Edits to a nanobody against aspartate kinase from Synergistales

In one strand of the target, a phenylalanine offers a broad aromatic face to the binder, with charged residues close by. The target is aspartate kinase from Synergistales, possibly a single domain of it; the enzyme catalyses the first step in making lysine, threonine and methionine from aspartate. The binder is a nanobody, which reaches its target mainly through three loops, CDR1 to CDR3. The structures and the outcomes below are all computed predictions, and no experiment has tested any of them.

Target sequence: MSKAADKPETFDGRAVDSVTCDRDVAKVAILGVPDVPGIAARLFSRLAERDIKVGMIIQSIMRGGVNDIAFLVRRDILGKAIEACREVAKEIGSQGVTFDAEIGRVTVTGPGVSERPEVPYRVFSTLAQEGINIDMISSTHESITCVVESSDVERAAQALRRCFLS

Starting binder sequence: QVQLQESGGGLVQAGGSLRLSCAKSGRTGSLFAAGWFRQAPGKEREFVAAIRLYSGSTNYADSVKGRFTILRDKGMNTAYLQMNSLEPEDTAVYYCAAKLVDRGDPDEFDFWGQGTQVTVSS

The predicted pose of the binder on its target:
């Protein structure tokens, strides 16, 4: 780190600790889920009965009293998850099931994620500058995870490392 | 928007073989299923074969069982149709079809290709 008055444009290394990527994921989505109390509990109880571990559960805001629910699974259980979702979709009166196996995720981890408001901005602007579309976003106190096309995963990770870890 | 483009059609003598391919462009998620339909002149479009891309489960019209095989692309993007022991009655325009959303009806397909001509001569 320079001690001169002209500070570097890069972040302090303690703001972001790591950028990691993971291609062993697929998305399953249940479309047009009725917006009624308890519907998510019914969906995820059925998945739990089948020992289907899920991550990054996202509900899309929809018009007309329905919602889409999407989540990630490991690729080796994708077929099992799809079949479970097809059964649940009929039970709860949803409009259909889709999936996407051509994705991966990139995760930025560090205390700066919650402590420095410019860190989330820099994550999203970096991906935008690379022309990388983001399918799903999740955040925790110390992490931001972006789901992107599998072909973009390495480029996304490299750009984010350049932004935060160089 | 999924767009589908067939290839591999052409003229072949009876008893011969062809492989039809289906190219997919556009990014809207993974296809749930792919299928092939055909339409001979003056007839209605008819089902030939389908495959669920996530599982490999297949279904065939009775008229093609044992002669045609639908095969997954290894990338699970589309399907090929291997047509063996072709007969003049197989002459038709062949259409690739794709299902993006499973709504519980195995016969529903969302997207269709432009078609490729297969002509089987005696």
């Amino acid at each position: 780190m320079s001690k001169a008055a002209d500070k570097p444009e890069t972040f302090d290394g303690r703001a972001v600790d790591s950028v990691t990527c993971d291609r062993d994921v697929a998305k399953v989505a249940i479309l047009g889920v009725p917006d009624v109390p308890g519907i998510a509990a019914r969906l995820f109880s059925r998945l739990a009965e089948r020992d289907i571990k899920v991550g990054m559960i996202i509900q899309s805001i929809m018009r007309g009293g329905v919602n889409d629910i999407a989540f990630l699974v490991r690729r080796d259980i994708l077929g099992k998850a799809i079949e479970a979702c097809r059964e649940v979709a009929k039970e709860i009166g949803s409009q259909g099931v889709t999936f996407d196996a051509e994705i991966g995720r990139v995760t930025v981890t560090g205390p700066g994620v919650s402590e420095r408001p410019e860190v989330p901005y820099r994550v999203f602007s970096t991906l935008a500058q690379e022309g990388i579309n983001i399918d799903m976003i999740s955040s925790t106190h110390e992490s931001i995870t972006c789901v992107v096309e599998s072909s973009d995963v390495e480029r996304a990770a490299q750009a984010l490392r350049r932004c935060f870890l160089s | 928007q999924v767009q589908l483009q067939e290839s591999g059609g052409g003229l072949v003598q009876a008893g011969g073989s062809l492989r039809l391919s289906c190219a997919k462009s556009g990014r809207t998620g993974s296809l749930f299923a792919a299928g092939w339909f055909r339409q001979a002149p003056g007839k209605e479009r008819e089902f030939v074969a389908a495959i669920r891309l996530y599982s490999g489960s297949t279904n065939y019209a009775d008229s093609v069982k044992g002669r045609f095989t639908i095969l997954r692309d290894k990338g699970m993007n589309t399907a090929y149709l291997q047509m063996n022991s072709l007969e003049p009655e197989d002459t038709a325009v062949y259409y690739c079809a794709a299902k993006l959303v499973d709504r519980g009806d195995p016969d529903e397909f969302d997207f269709w290709g432009q078609g490729t001509q297969v002509t089987v001569s005696s």

Residues are numbered sequentially along each chain, not by an antibody scheme. The phenylalanine is target Phe99. In the starting model, binder Ser30 and Phe32 (CDR1) and Tyr54 (CDR2) all rested against it. Around it, binder Arg27 paired with target Glu149, and binder Asp102 (CDR3) paired with target Arg86. The starting design was the first current lead.

1. Phe32 to Leu and Val101 to Ile, binder against the target: a predicted regression from the current lead. In CDR1, Phe32 had covered target Ile82, Arg86 and Phe99, whereas Leu32 kept only Phe99. In CDR3, Ile101 held the same target neighbors as Val101, Leu31 and Gly96. The smaller, non-aromatic Leu probably covered too little of the site, though the trial did not separate the two edits. The starting design remained the lead.

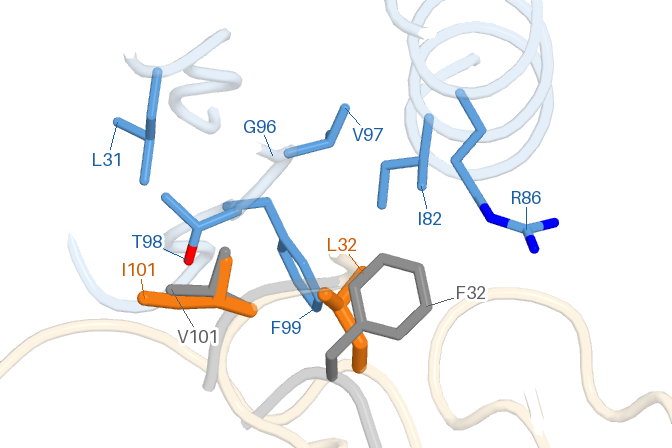
Phe32 to Leu and Val101 to Ile, with the old side chains in gray, the new ones in orange, and target Leu31, Ile82, Arg86, Gly96, Val97, Thr98 and Phe99 in blue. Dashes in these pictures mark polar contacts in a single prediction; the discussion ignores those that don't recur across predictions.

2. When Leu53 was modeled as Met, the complex with the target was predicted to be stabilized. Leu53, in CDR2, had no lasting contact with the target; Met53 made a slight one with Phe99. Elsewhere, binder Phe32 now also reached target Val97, and Tyr54 gained a hydrogen bond to target Arg86, while Ser30 no longer rested on target Asp100. Methionine's longer, flexible, greasy side chain may suit the edge of an aromatic ring. Met53 was carried forward.

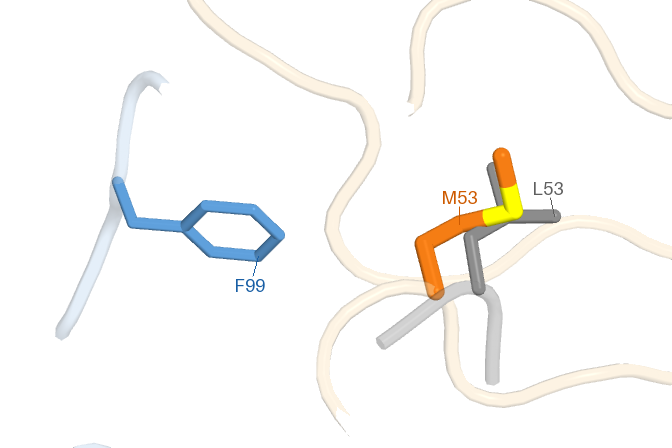
Leu53 to Met beside target Phe99.

3. With Gly29 to His and Asp102 to Glu in place, predicted binding fell. In CDR1, the backbone of Gly29 had hydrogen-bonded to target Asp100; His29 lay against target Thr98 instead. In CDR3, Glu102 kept its contact with target Arg86 and the backbone pairing with target Val97, but lost the salt bridge to Arg86. Glutamate has the same charge as aspartate but is longer, which may have spoiled the fit. Either edit could have contributed, and the lead did not change.

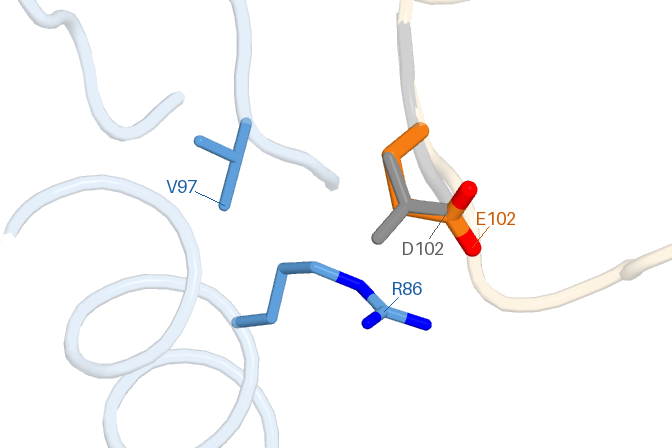
Asp102 to Glu, with target Arg86 and Val97.

4. Should Thr28 become Asn, the model expected recognition of the target to continue essentially unaltered. Thr28, in CDR1, had only a slight contact with target Asp100, and Asn28 had no steady contact at all. Both side chains are small and polar, and there was little here to lose. The lead kept Thr28.

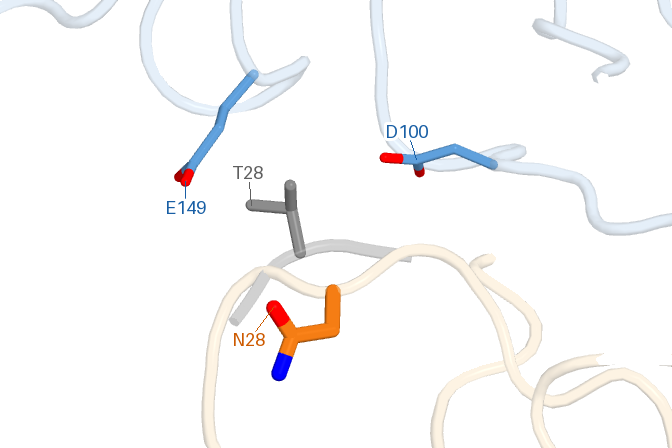
Thr28 to Asn, with target Asp100 and Glu149.

5. Ser30 to His, binder against the target: a predicted regression from the current lead. Ser30, in CDR1, had paired backbone to backbone with target Phe99, rested on its ring, and used its side chain to hydrogen-bond to the backbone of target Ala101. His30 touched more of the target, from Phe99 through Glu102, and its side chain hydrogen-bonded to the backbones of Ala101 and Glu102. Yet the backbone pairing with Phe99 disappeared, as did contacts from binder Met76 to target Leu78 and Ala101. The bulk of histidine may have cost more in displaced contacts than it gained. Ser30 stayed.

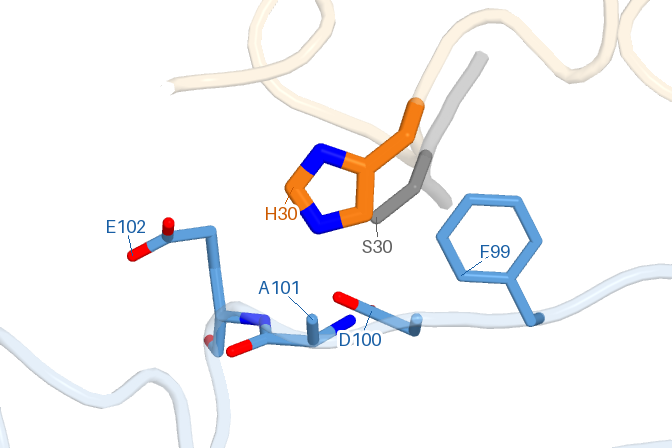
Ser30 to His, with target Phe99, Asp100, Ala101 and Glu102.

6. When Phe32 was modeled as Met and Val101 as Ala, the complex with the target was predicted to be destabilized. Phe32 had by now covered target Ile82, Arg86, Val97 and Phe99; Met32 kept only Phe99. Ala101 lost Val101's contacts with target Leu31 and Gly96, and merely grazed Val97 and Thr98. Both edits gave up greasy contact, a likely cost, but their shares cannot be told apart. Neither was kept.

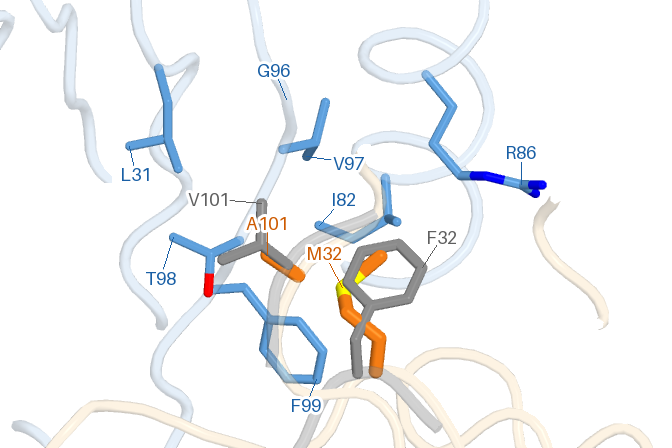
Phe32 to Met and Val101 to Ala, with target Leu31, Ile82, Arg86, Gly96, Val97, Thr98 and Phe99.

7. With Phe32 to Val and Asp102 to Phe in place, predicted binding fell by a large margin. The model could not settle on a reliable placement for this variant, so its new contacts cannot be read. What was at stake is clear from the lead: the broad aromatic contact of Phe32, and the salt bridge and backbone pairing of Asp102 with target Arg86 and Val97. Valine is smaller than phenylalanine, and phenylalanine at 102 has no charge to offer Arg86; either change may have hurt. The lead stood.

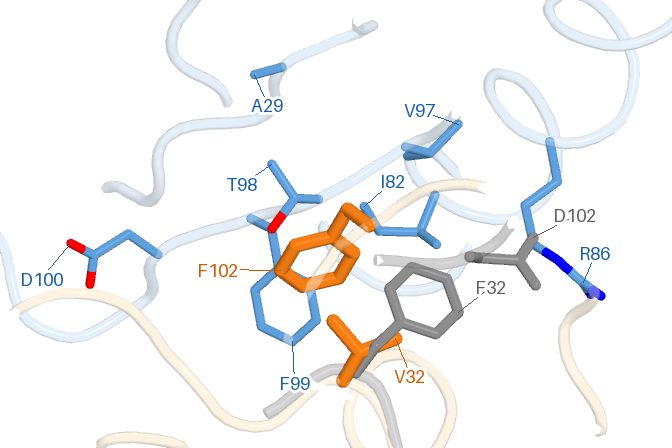
Phe32 to Val and Asp102 to Phe, laid onto the earlier design's pose, with target Ala29, Ile82, Arg86, Val97, Thr98, Phe99 and Asp100.

8. Should Ser30 become Arg and Leu100 become Tyr, the model expected recognition of the target to deteriorate. Arg30 formed a salt bridge with target Asp100, but Ser30's contacts with Phe99 and Ala101 were gone. In CDR3, the backbone of Leu100 had hydrogen-bonded to target Thr98; Tyr100 only brushed Val97 and Thr98. Binder Phe32 also lost Val97, and Tyr54 its bond to Arg86. The new charge pair apparently did not repay these losses, whichever edit caused them. Both original residues stayed.

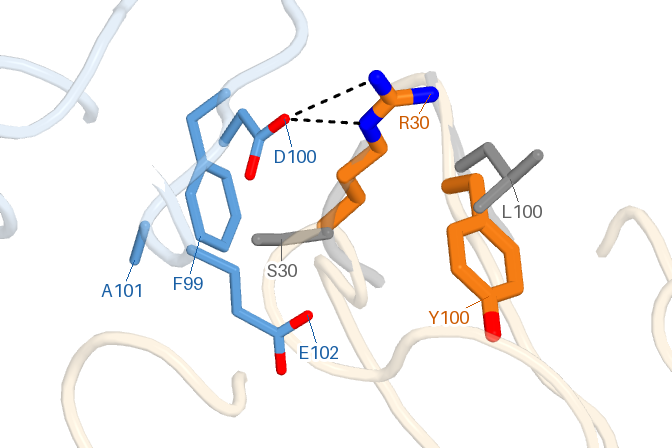
Ser30 to Arg and Leu100 to Tyr, with target Phe99, Asp100, Ala101 and Glu102.

9. Ser30 to Glu, binder against the target: roughly no change from the current lead, by prediction. This is surprising, because Glu30 sat near target Asp100, which has the same negative charge, and Ser30's contacts with Phe99 and Ala101 were lost. Tyr54 also lost its bond to target Arg86. One gain was a backbone pairing between binder Gly29 and target Ala101, which may have offset part of the cost, but the contacts do not fully explain the result. The lead kept Ser30.

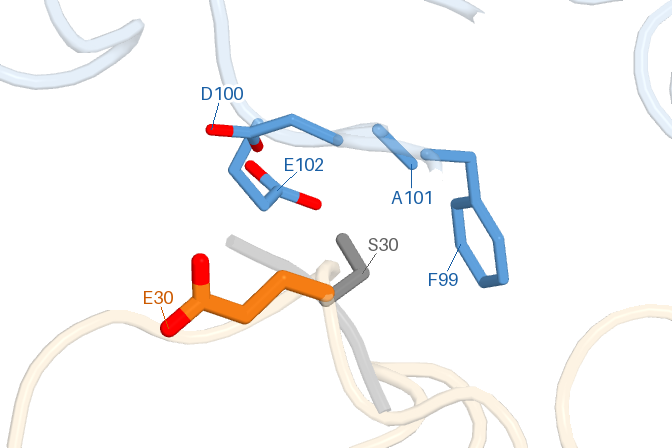
Ser30 to Glu, with target Phe99, Asp100, Ala101 and Glu102.

10. When Arg52 was modeled as Leu, the complex with the target was predicted to be stabilized. Arg52, in CDR2, had formed a salt bridge with target Glu83 but also sat close to target Arg86, another positive charge. Leu52 gave up the salt bridge and touched Arg86 only lightly. Binder Asp102 no longer rested against Arg86, though their salt bridge survived. Relief from the repulsion between the two arginines may have outweighed the lost pair. Leu52 joined Met53 in the lead.

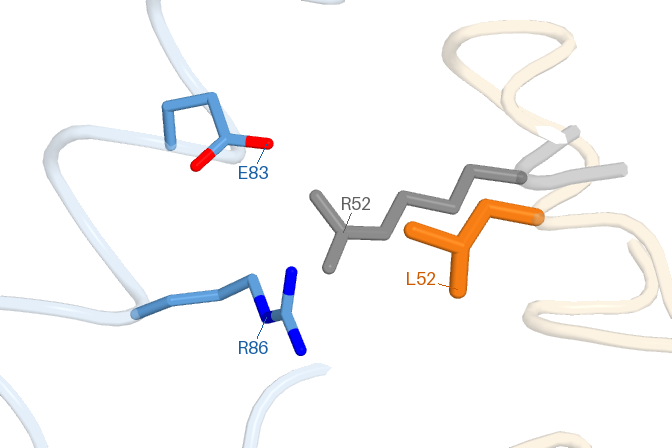
Arg52 to Leu, with target Glu83 and Arg86.

11. With Leu31 to Ile and Lys99 to Arg in place, predicted binding stayed about level. In CDR1, Ile31 grazed target Phe99 just as Leu31 had. In CDR3, neither Lys99 nor Arg99 had a steady contact with the target. Each swap preserved the character of the side chain, greasy for greasy and positive for positive, at a position that contributed little. The lead was left as it was.

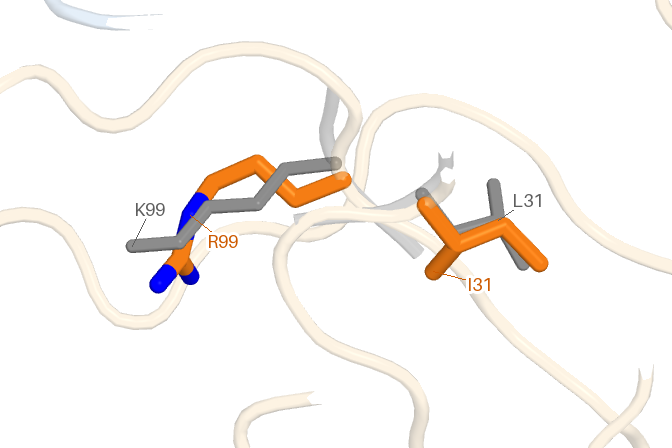
Leu31 to Ile and Lys99 to Arg, with no target residue close enough to be drawn.

12. Should Tyr54 become Asp and Asp102 become Tyr, the model expected recognition of the target to deteriorate badly. Tyr54, in CDR2, had spread over target Gly79, Ile82, Glu83, Arg86 and Phe99, with hydrogen bonds to Glu83 and Arg86. Asp102 had held its salt bridge to Arg86 and its backbone pairing with Val97. No dependable pose emerged for the variant, so its contacts are unknown. Aspartate at 54 would lack the aromatic ring and place a negative charge near Glu83, while tyrosine at 102 would lack the charge that pairs with Arg86. The lead kept both original residues.

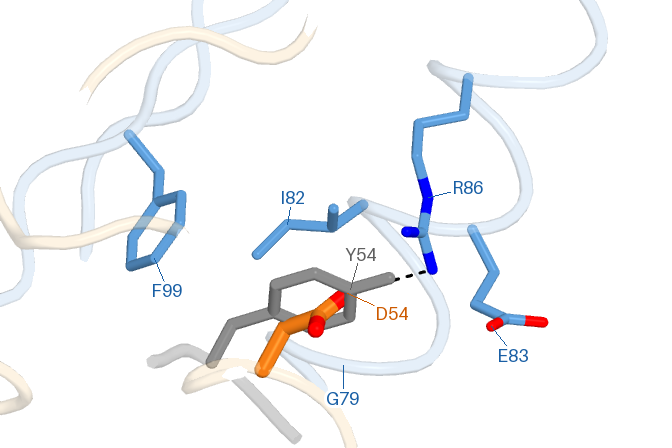
Tyr54 to Asp, with target Gly79, Ile82, Glu83, Arg86 and Phe99.

13. Phe32 to Arg, binder against the target: a large predicted regression from the current lead. This edit was made alone, so the loss belongs to position 32. Phe32 had covered target Ile82, Arg86, Val97 and Phe99; with Arg32 the model again found no trustworthy pose. A positive charge beside Arg86, in place of an aromatic ring, is a plausible cause. Phe32 stayed.

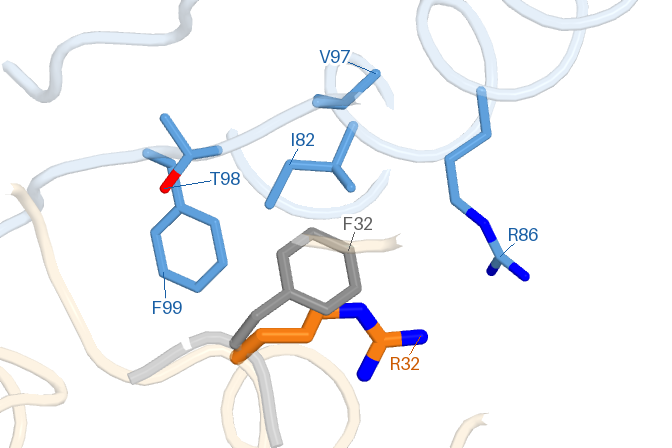
Phe32 to Arg, with target Ile82, Arg86, Val97, Thr98 and Phe99.

14. When Gly29 was modeled as Asn and Ser30 as Thr, the complex with the target was predicted to be stabilized. Gly29 had only grazed target Phe99 and Asp100; Asn29 rested on both and added a hydrogen bond to Thr98. Thr30 kept every contact of Ser30: the backbone pairing with Phe99, the contact with its ring, and the side-chain hydrogen bond to the backbone of Ala101. The new contacts therefore came from Asn29, whose polar side chain suits this stretch, but the trial did not score the edits separately. Both were carried forward.

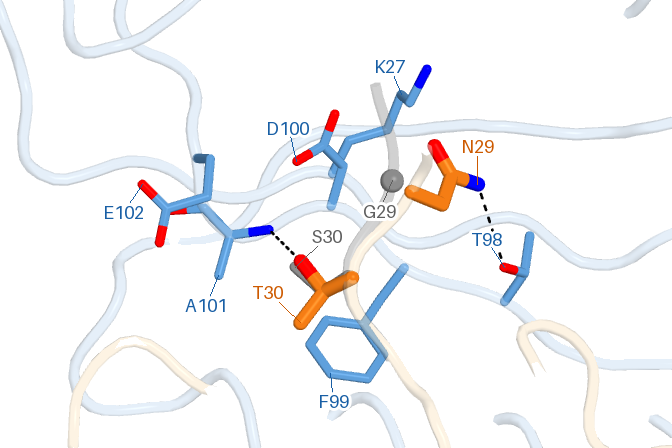
Gly29 to Asn and Ser30 to Thr, with target Lys27, Thr98, Phe99, Asp100, Ala101 and Glu102.

15. With Arg27 to Tyr and Phe32 to Leu in place, predicted binding fell by a large margin. In CDR1, Arg27 had formed salt bridges with target Asp100 and Glu149; Tyr27 had no steady contact. Leu32 only skimmed Val97 and Phe99, losing Ile82 and Arg86. A neutral residue cannot replace a positive one between two acids, and Leu again covered less than Phe, so both edits are plausible culprits. The lead was unchanged.

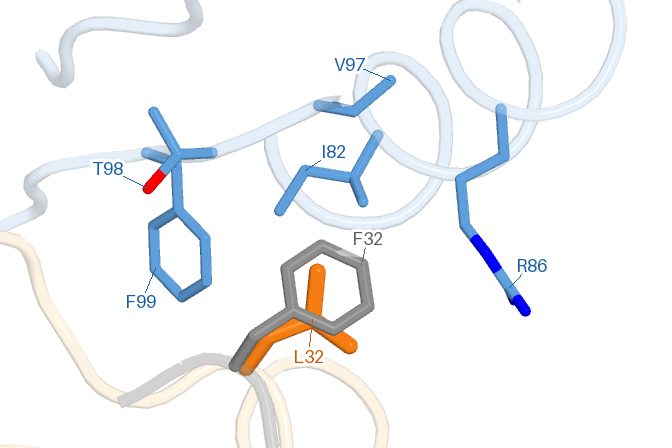
Phe32 to Leu, with target Ile82, Arg86, Val97, Thr98 and Phe99.

16. Should Asn29 become Thr, the model expected recognition of the target to deteriorate badly. Thr29 lost the hydrogen bond to target Thr98 and the contacts with Phe99 and Asp100. Nearby, binder Arg27 lost its salt bridge with target Glu149, and Thr30 exchanged its backbone pairing with Phe99 for a hydrogen bond to Asp100. Threonine is polar too, but shorter, and may not reach as asparagine does. Asn29 stayed.

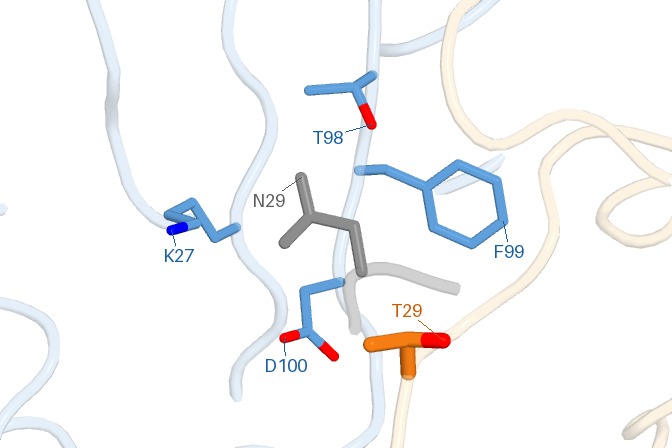
Asn29 to Thr, with target Lys27, Thr98, Phe99 and Asp100.

The overall best is therefore the lead from trial 14, carrying Asn29, Thr30, Leu52 and Met53. It was predicted to be far better than the starting design.

Final binder sequence: QVQLQESGGGLVQAGGSLRLSCAKSGRTNTLFAAGWFRQAPGKEREFVAAILMYSGSTNYADSVKGRFTILRDKGMNTAYLQMNSLEPEDTAVYYCAAKLVDRGDPDEFDFWGQGTQVTVSS

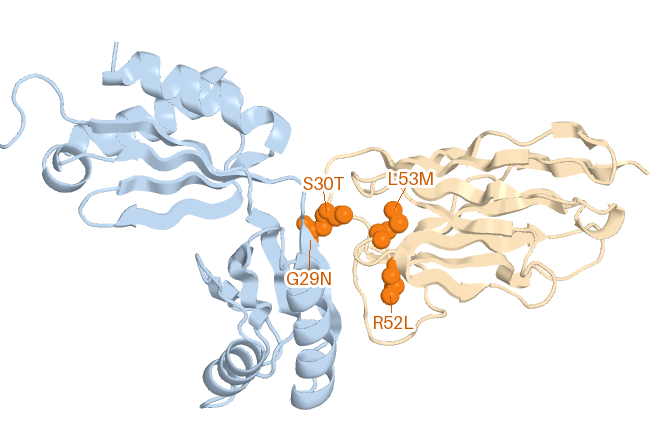
The whole final complex, with the target in pale blue, the binder in pale orange, and the side chains that differ from the start as orange spheres.

What this target wants from a binder, as far as the predictions favor it, is an aromatic core framed by well-placed charge. Position 32 should stay phenylalanine, spread over target Ile82, Arg86, Val97 and Phe99. Arginine there failed on its own, and leucine, methionine and valine all appeared in losing pairs. Tyr54 serves the same surface and adds hydrogen bonds to Glu83 and Arg86, though its only replacement was tested alongside another edit.

Charge should match its surroundings. Arg27 suits target Asp100 and Glu149, and Asp102 suits Arg86; evidence for both comes only from paired edits. At position 52, near Arg86, leucine was favored over arginine, even at the cost of a salt bridge.

Along target residues 98 to 101, position 29 favors asparagine, and threonine there was much worse. Position 30 favors a small hydroxyl residue, serine or threonine, that preserves the backbone pairing with Phe99. Histidine was worse there, glutamate was about neutral, and arginine lost in a pair. Methionine at 53 helped, while Val101 is best left alone, with the caution that its replacements were never tested singly. Positions 28, 31 and 99 tolerated similar residues and offer little to gain from such swaps. Above all, the predictions advise against trading the aromatic contact at position 32 for a smaller or charged side chain, and against counting new contacts without asking which old ones they displace.